The starting design was a 123-residue nanobody (VHH) modelled against a largely helical surface of a bacterial protein containing a methylated-DNA-[protein]-cysteine S-methyltransferase DNA-binding domain.

Target sequence: MQPFTERVVAIIQSIPAGKVMTYGQIAAMAGSPRGARQVVRILHAMSGKYGLPWHRVVNAKGEIAIGNEGGELQRAFLQAEGVEAGAGGRIDLQLYQL

Starting nanobody: QLQLVESGGGLVQPGGSLRLSCEASGFLVSISITGWYRQAPGKQRELVAFIQSSGIISYADSVKGRFTISRDNAKNTVYLQMNSLRPEDTAIYYCAKLRYTPETPDLRYRFYWGKGTPVTVSS

This is the structural model for those sequences.
Amino acid sequence: MQPFTERVVAIIQSIPAGKVMTYGQIAAMAGSPRGARQVVRILHAMSGKYGLPWHRVVNAKGEIAIGNEGGELQRAFLQAEGVEAGAGGRIDLQLYQL
Amino acid sequence: QLQLVESGGGLVQPGGSLRLSCEASGFLVSISITGWYRQAPGKQRELVAFIQSSGIISYADSVKGRFTISRDNAKNTVYLQMNSLRPEDTAIYYCAKLRYTPETPDLRYRFYWGKGTPVTVSS
């Protein structure tokens, strides 16, 4: 596993229930501030393999994908952890961002 | 090789109960994200209940307090106990396993789906 990938996986695994992080935040913490798209690819490739809390990772606006089964699942998983979406399906990053 | 087989559906009166089973093969339910969706005629498929890898359970608001999801890892099976059934619970119930694709930068998550088990709640 590449060192950047290892750092991204470790950061994501560390997100506690009740909190979220953004793709850009994770990329910056892992050493590549412009690597948000690569964080997306790592999350897609590794989440099942490592049991990552993929539902705790959101975009810079705090948006949940709406209108598909995966987005509904992400919202439901977050709600079960006490993270509520506001108007338009946005997570209040001031309240929930780690 | 990967299979999800639902059973336990049927016709039941309002207020009744049913227990759905989803027997999995080709993967272990103990380390996967597996749960239930349903689709009523003319409607979009909607979430019913899922278990996270951590064991945290999520329910749709419409079924909270009435439905209980559980799994039996030794039998590689996920269950949905449905109590206090209502006509609006009438749907085809699908067992689903979350699938990830590394080729989707827009975070489209995909599922493996069972063929479904029909549930009709009618007097």

Residues are numbered sequentially along each chain, not by an antibody scheme, and belong to the nanobody unless marked as the target's. I33, L98, Y100 and Y109 gathered around target W54, while L47, F50, Q52 and S58 covered the helix bearing target L73, A76 and F77. Y37, F111 and W113 met target E69, and the middle of CDR3 reached target H44. All structures and outcomes described here come from computation, and none was checked by experiment. Each design was made from, and compared with, the current lead, initially the starting design.

The CDR3 swaps P105->G and L107->P left predicted binding essentially unchanged. P105 had only grazed target V40, but L107 had rested against target Y23, V40 and H44, with a backbone hydrogen bond to the histidine. Neither replacement held a steady contact, while Y109 gained one with target G70. This stretch apparently contributed little in that pose, and the swaps were not kept.

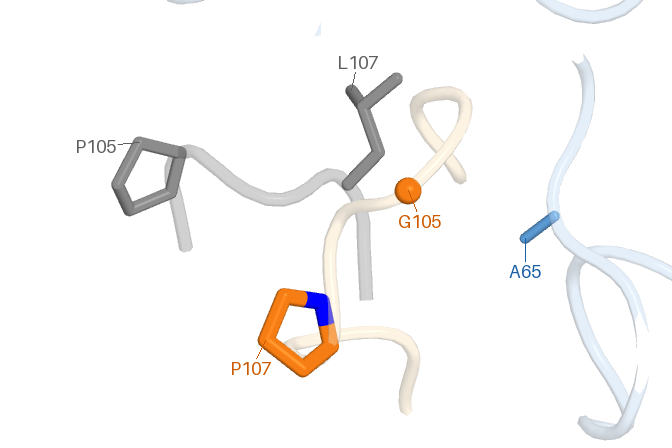
L107->P and P105->G near target A65, with the old binder laid onto the new pose, old side chains in gray, new ones in orange and target residues in blue. In every panel, a dashed line is a polar contact in that particular model; the text goes by what most predictions agree on, which may be fewer bonds.

With S58->R, T101->Q and F111->Y, predicted binding was weaker. S58 had lain against target A76 and F77, T101 had brushed target H44, and F111 had covered target E69, G70 and L73. The design could not be placed reliably. A long charged residue at 58 or an added hydroxyl at 111 may have suited these largely nonpolar contacts poorly.

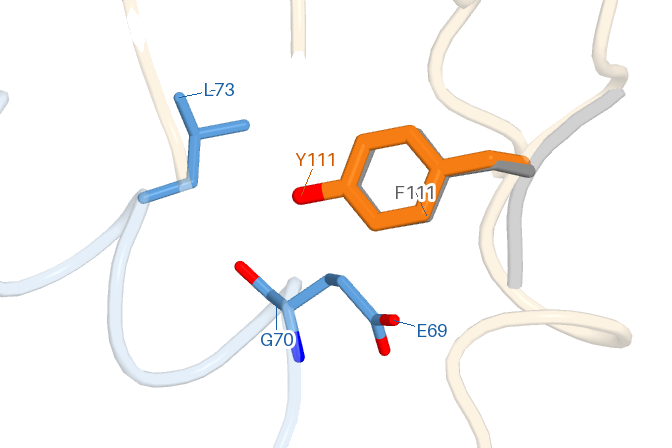
F111->Y beside target E69, G70 and L73, with the variant laid onto the earlier pose.

L107->V alone made no appreciable difference to predicted affinity. The shorter valine still touched target Y23 but gave up target V40 and H44, while Q52 gained a hydrogen bond to the backbone of target F77. The leucine's contacts again seemed dispensable, and the starting design remained the current lead.

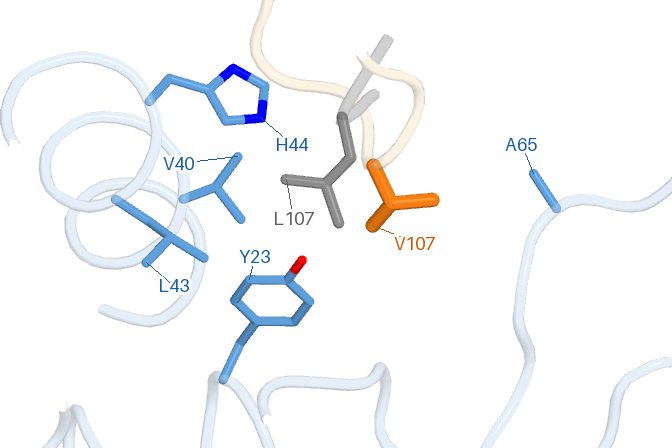
L107->V among target Y23, V40, L43, H44 and A65.

A design carrying Q52->W and F111->L was less likely to bind, by the model. Q52 had touched target F77, and the F111 ring had spanned target E69, G70 and L73. No dependable pose emerged, so crowding by tryptophan and loss of the flat phenyl surface both remained possible causes.

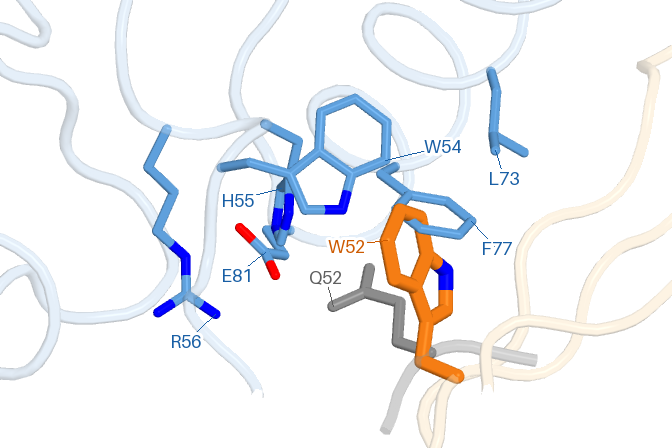
Q52->W laid onto the earlier pose, near target W54, H55, L73 and F77.

Predicted binding was reduced by Q52->Y, I57->Y and L98->I. In the current lead, Q52 met target F77, I57 skimmed target A80 and L98 leaned on target W54. The new contacts could not be assigned with confidence. Aromatic bulk in CDR2, or branching nearer the backbone at 98, might have disturbed the fit.

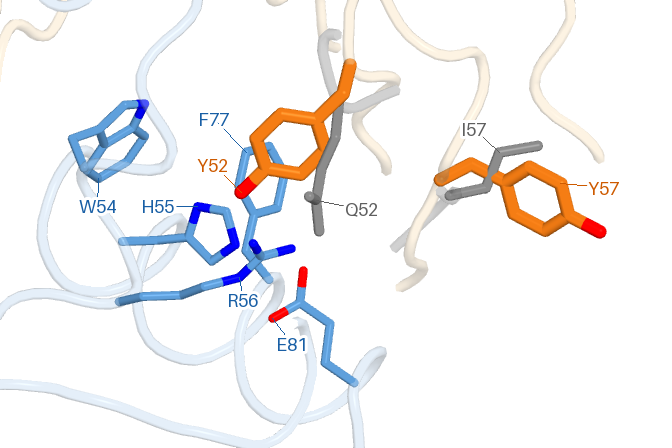
Q52->Y and I57->Y laid onto the earlier pose, with target W54, H55, R56, F77 and E81.

After T101->H, predicted affinity stayed about level. Histidine, like threonine, made only glancing contact with target H44. T104 came to rest on that target residue while L107 lost its backbone hydrogen bond to it, and the swap was not carried forward.

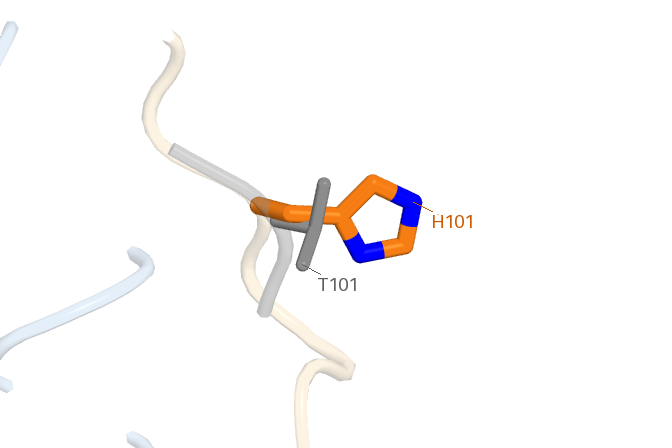
T101->H, with no target residue close enough to be drawn.

The CDR2 swap S58->V made predicted binding much stronger. Serine had hydrogen-bonded to the backbone of target A76; valine lost that bond but kept contact with target A76 and F77, nonpolar neighbours that plausibly prefer a small hydrophobic partner. The pose also shifted. I31 reached target K49 and S53 hydrogen-bonded to the backbone of target G48, while I33 left target F77 and Y100 lost both its contact with target G48 and its hydrogen bond to target W54. The gain may therefore reflect reseating as well as local packing. This design became the current lead.

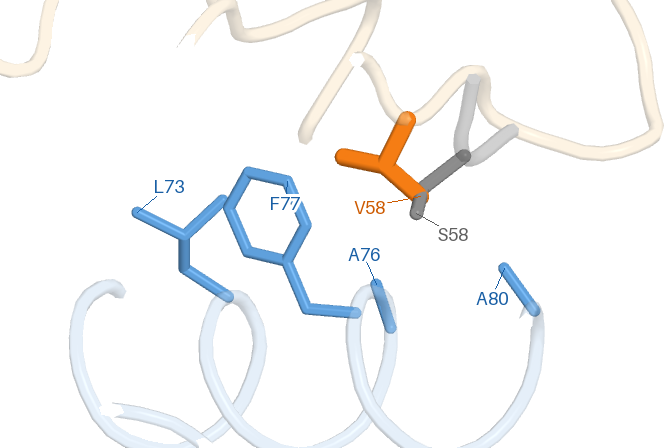
S58->V beside target L73, A76, F77 and A80.

With Q52->R, predicted affinity was far lower. In the shifted pose, glutamine lay against target W54 and F77 and hydrogen-bonded to target H55, whereas the arginine design had no reliable placement. This single swap suggested that the site could not readily accommodate a longer, charged side chain.

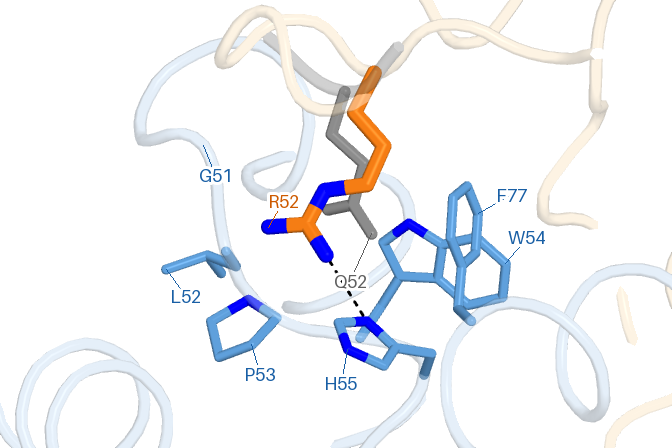
Q52->R with target G51, L52, P53, W54, H55 and F77.

The modelled interface deteriorated with T104->D and F111->Q. Threonine had scarcely reached target R37, and aspartate formed salt bridges with target R37 and R41. Glutamine at 111, however, kept only target E69, losing target G70 and L73. Among other rearrangements, F50 left target F77 and L98 moved from target W54 to L73. Lost hydrophobic packing probably outweighed the new charge pairing.

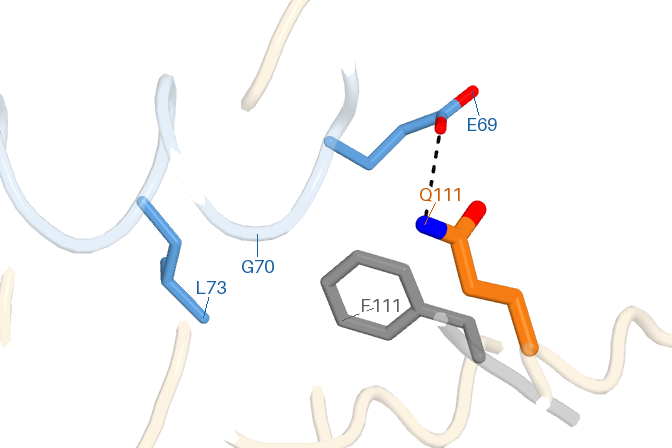
F111->Q beside target E69, G70 and L73.

L107->M left the nanobody about as likely to bind, by the model. Leucine, which now lay against target E63 and A65, gave way to a methionine with no persistent contact. That packing seemed to matter little, and leucine was retained.

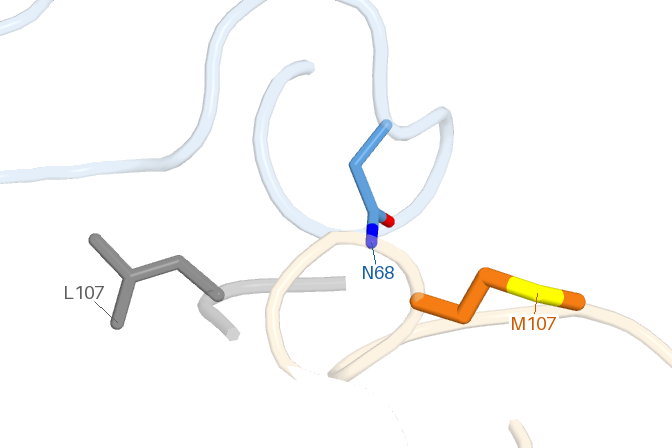
L107->M near target N68, with the old binder laid onto the new pose.

For T101->N, predicted binding was effectively unchanged. Threonine touched target L43 in the current lead, and asparagine found no lasting partner, suggesting another peripheral contact. The swap was not adopted.

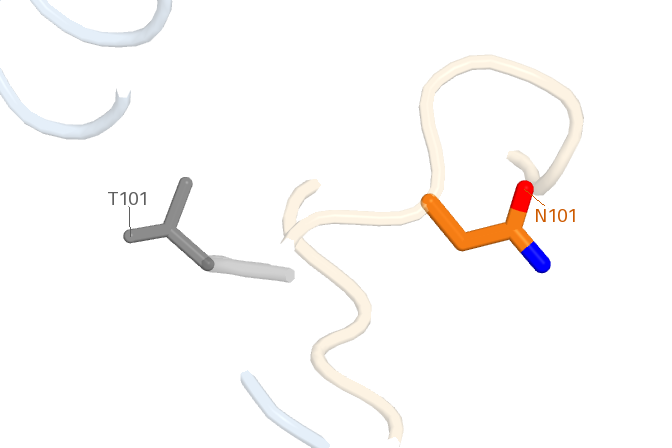
T101->N, with the old binder laid onto the new pose and no target residue near enough to draw.

Combining I33->F, F50->W and V58->Y sharply reduced predicted binding. I33 had met target W54, F50 target L73 and F77, and V58 target A76 and F77. No trustworthy pose was found. Each swap enlarged a residue already against the target, so overfilling was a reasonable inference, though none could be singled out.

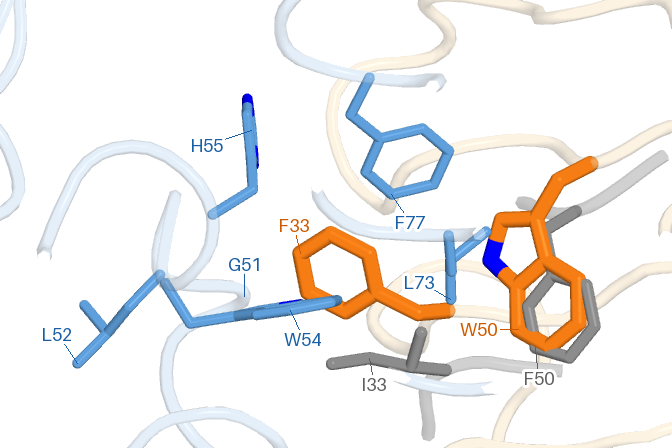
I33->F and F50->W near target W54, H55, L73 and F77.

The design with I33->L, Q52->M and I56->W was far less likely to bind, by the model. Leucine preserved the contact with target W54. Methionine touched target H55 and F77 but lacked glutamine's hydrogen bond to the histidine and its packing against target W54. Position 56 moved from target F77 to target P53, H55 and R56. The missing polar bond may have mattered, and the tryptophan's broader contact did not rescue the design.

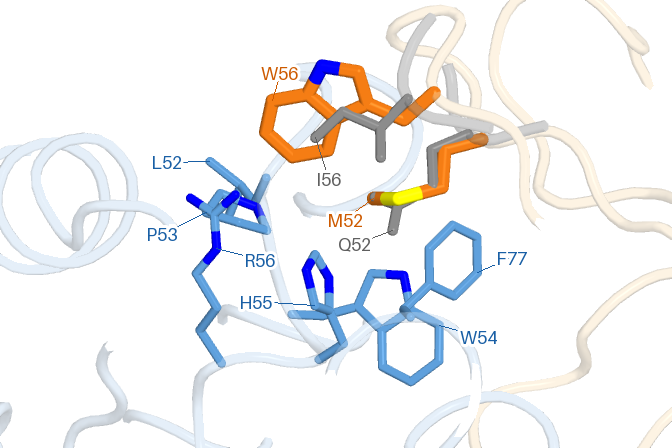
Q52->M and I56->W with target P53, W54, H55, R56 and F77.

Predicted affinity held steady with I56->V. Valine reached target F77 as isoleucine had, so the extra carbon appeared unnecessary. Elsewhere, L47 gained target E72 and S54 lost target G51. The current lead stood.

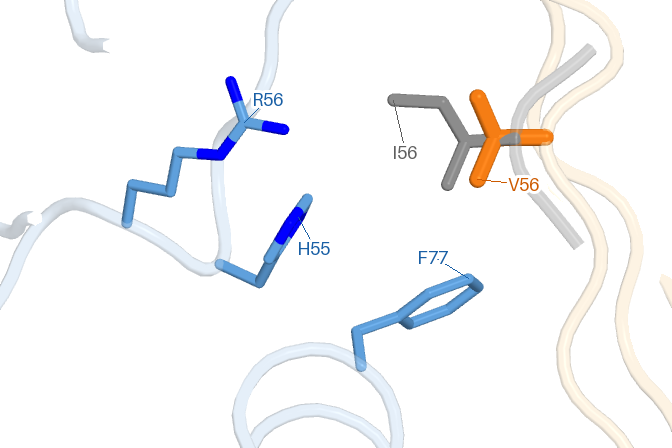
I56->V beside target H55, R56 and F77.

S53->Y with Y109->F gave much weaker predicted binding. Tyrosine at 53 spread over target S47, G48, G51 and W54 but lost serine's hydrogen bond to the target G48 backbone. Phenylalanine at 109 stayed on target W54, G70 and Q74, but no longer touched target G71 or hydrogen-bonded to target Q74. I31, F50 and S54 also lost contacts. Either missing bond, or displacement by the bulkier residue 53, could have contributed.

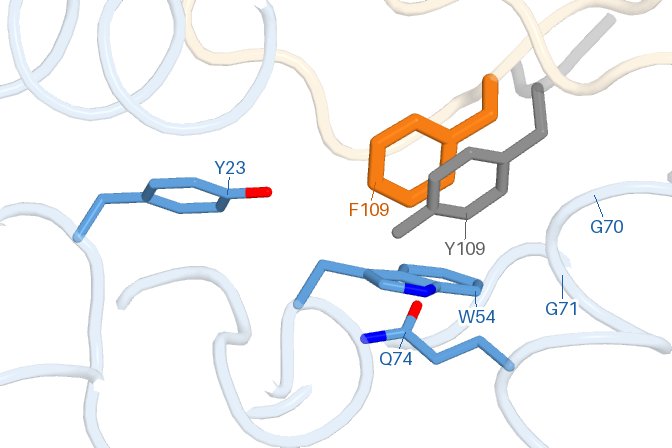
Y109->F among target Y23, W54, G70, G71 and Q74.

Predicted affinity fell steeply with I31->D, Q52->A and S54->L. I31 had lain along target K49, S54 had touched target G51, and Q52 had engaged target W54, H55 and F77. The design had no convincing pose. Alanine could not supply glutamine's side-chain hydrogen bond, although the other swaps may have shared responsibility.

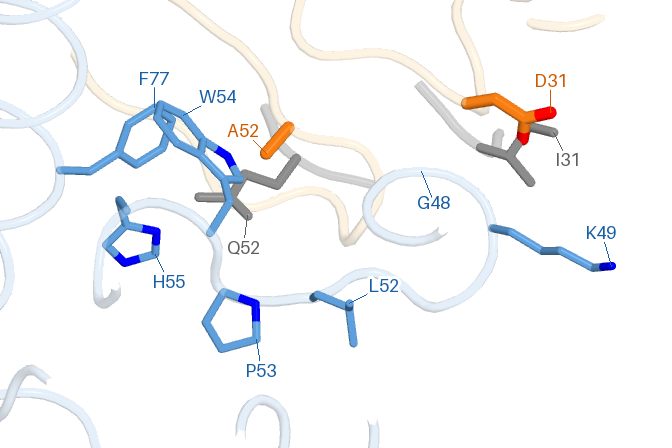
Q52->A and I31->D near target G48, K49, W54, H55 and F77.

The modelled interface improved with T104->G, P105->D and D106->S. Neither P105 nor D106 had held a steady contact, but D105 formed a salt bridge with target R37 and S106 settled against target Y23. Position 104 remained only lightly engaged. Moving the negative charge along the loop, perhaps helped by glycine's flexibility, may have aligned it with the arginine. All three swaps passed into the current lead.

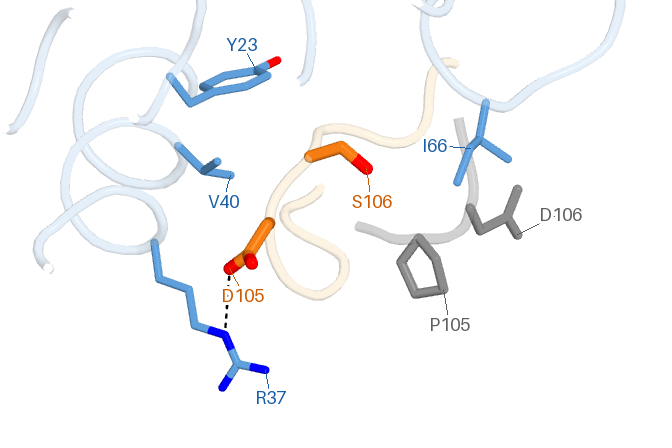
D106->S and P105->D near target Y23, R37, V40 and I66, with the old binder laid onto the new pose.

With Y100->M and R110->S, predicted affinity was much higher. Methionine kept tyrosine's packing and backbone hydrogen bond with target H44, and also reached target S47 and W54. Its flexible, nonpolar chain plausibly fitted this space better than a rigid ring. Neither residue at 110 had a stable target contact, although removing that charge could have helped indirectly. Both swaps were carried forward.

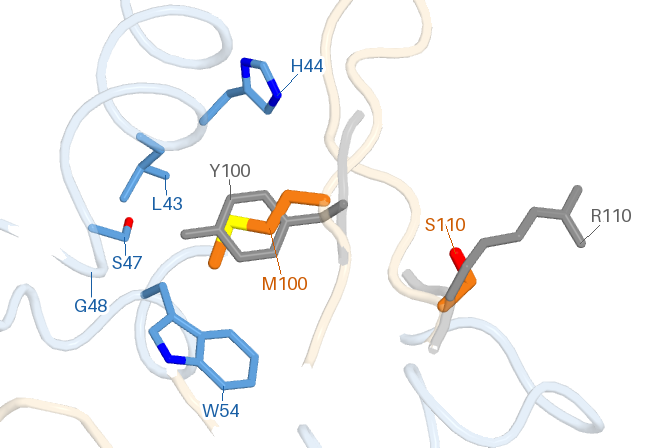
Y100->M and R110->S with target L43, H44, S47, G48 and W54.

I57->W, P102->H and Y109->H together reduced predicted binding. Position 57 still only brushed target F77, and H102 kept target V40 but lost proline's contact with target H44. H109 retained target W54 and G70, adding target A65 and a backbone hydrogen bond with target I66. L107 and R108 also engaged target I66, while D105 left target A36, S106 left target Y23, and L107 traded its backbone hydrogen bond to that tyrosine for packing. These mixed changes did not clearly explain the result, and the swaps were dropped.

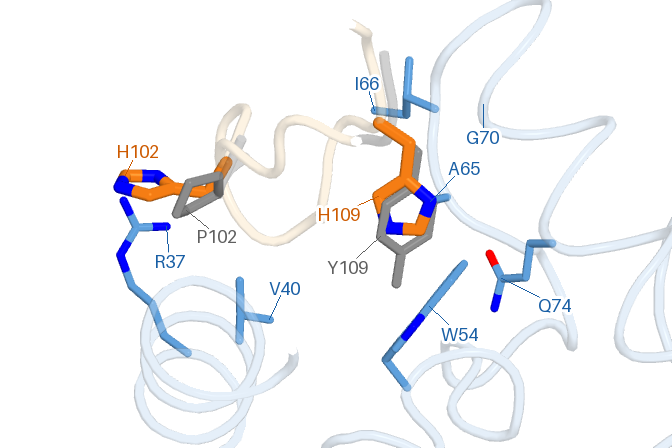
Y109->H and P102->H with target V40, W54, A65, I66 and G70.

The best design of the series carried S58->V, Y100->M, T104->G, P105->D, D106->S and R110->S. Its interface was modelled with confidence, and its predicted binding was far stronger than that of the starting design.

Its sequence was: QLQLVESGGGLVQPGGSLRLSCEASGFLVSISITGWYRQAPGKQRELVAFIQSSGIIVYADSVKGRFTISRDNAKNTVYLQMNSLRPEDTAIYYCAKLRMTPEGDSLRYSFYWGKGTPVTVSS

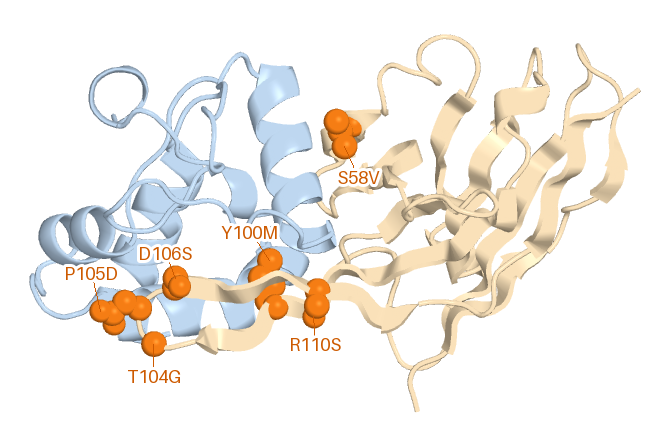
The whole final complex, with the target in pale blue, the nanobody in pale orange and side chains that differ from the start as orange spheres.

The predictions favored close, mostly hydrophobic coverage of target W54, L73 and F77. I33, L98, M100 and Y109 surrounded the tryptophan, while L47, F50, I56, V58 and F111 covered the helix bearing the other two. A small nonpolar residue at 58 was the only gain isolated by a single swap; flexible methionine at 100 was favored together with serine at 110. Polar contacts complemented this core: Q52 hydrogen-bonded to target W54 and H55, S53 to the target G48 backbone and Y37 to the target E69 backbone, while R45 and D105 paired with the opposite charges of target E69 and R37, respectively.

The predictions also favored keeping glutamine at 52 and phenylalanine at 111. Every design replacing either fared worse, although only Q52->R was examined alone, and both combinations replacing Y109 also lost ground. Position 101, and position 107 before its loop was altered, tolerated the swaps tried without benefit. The main things to avoid were added aromatic bulk at 33 and across CDR2, loss of the hydrogen bonds at 52 and 53, and giving up central packing in exchange for salt bridges at the edge.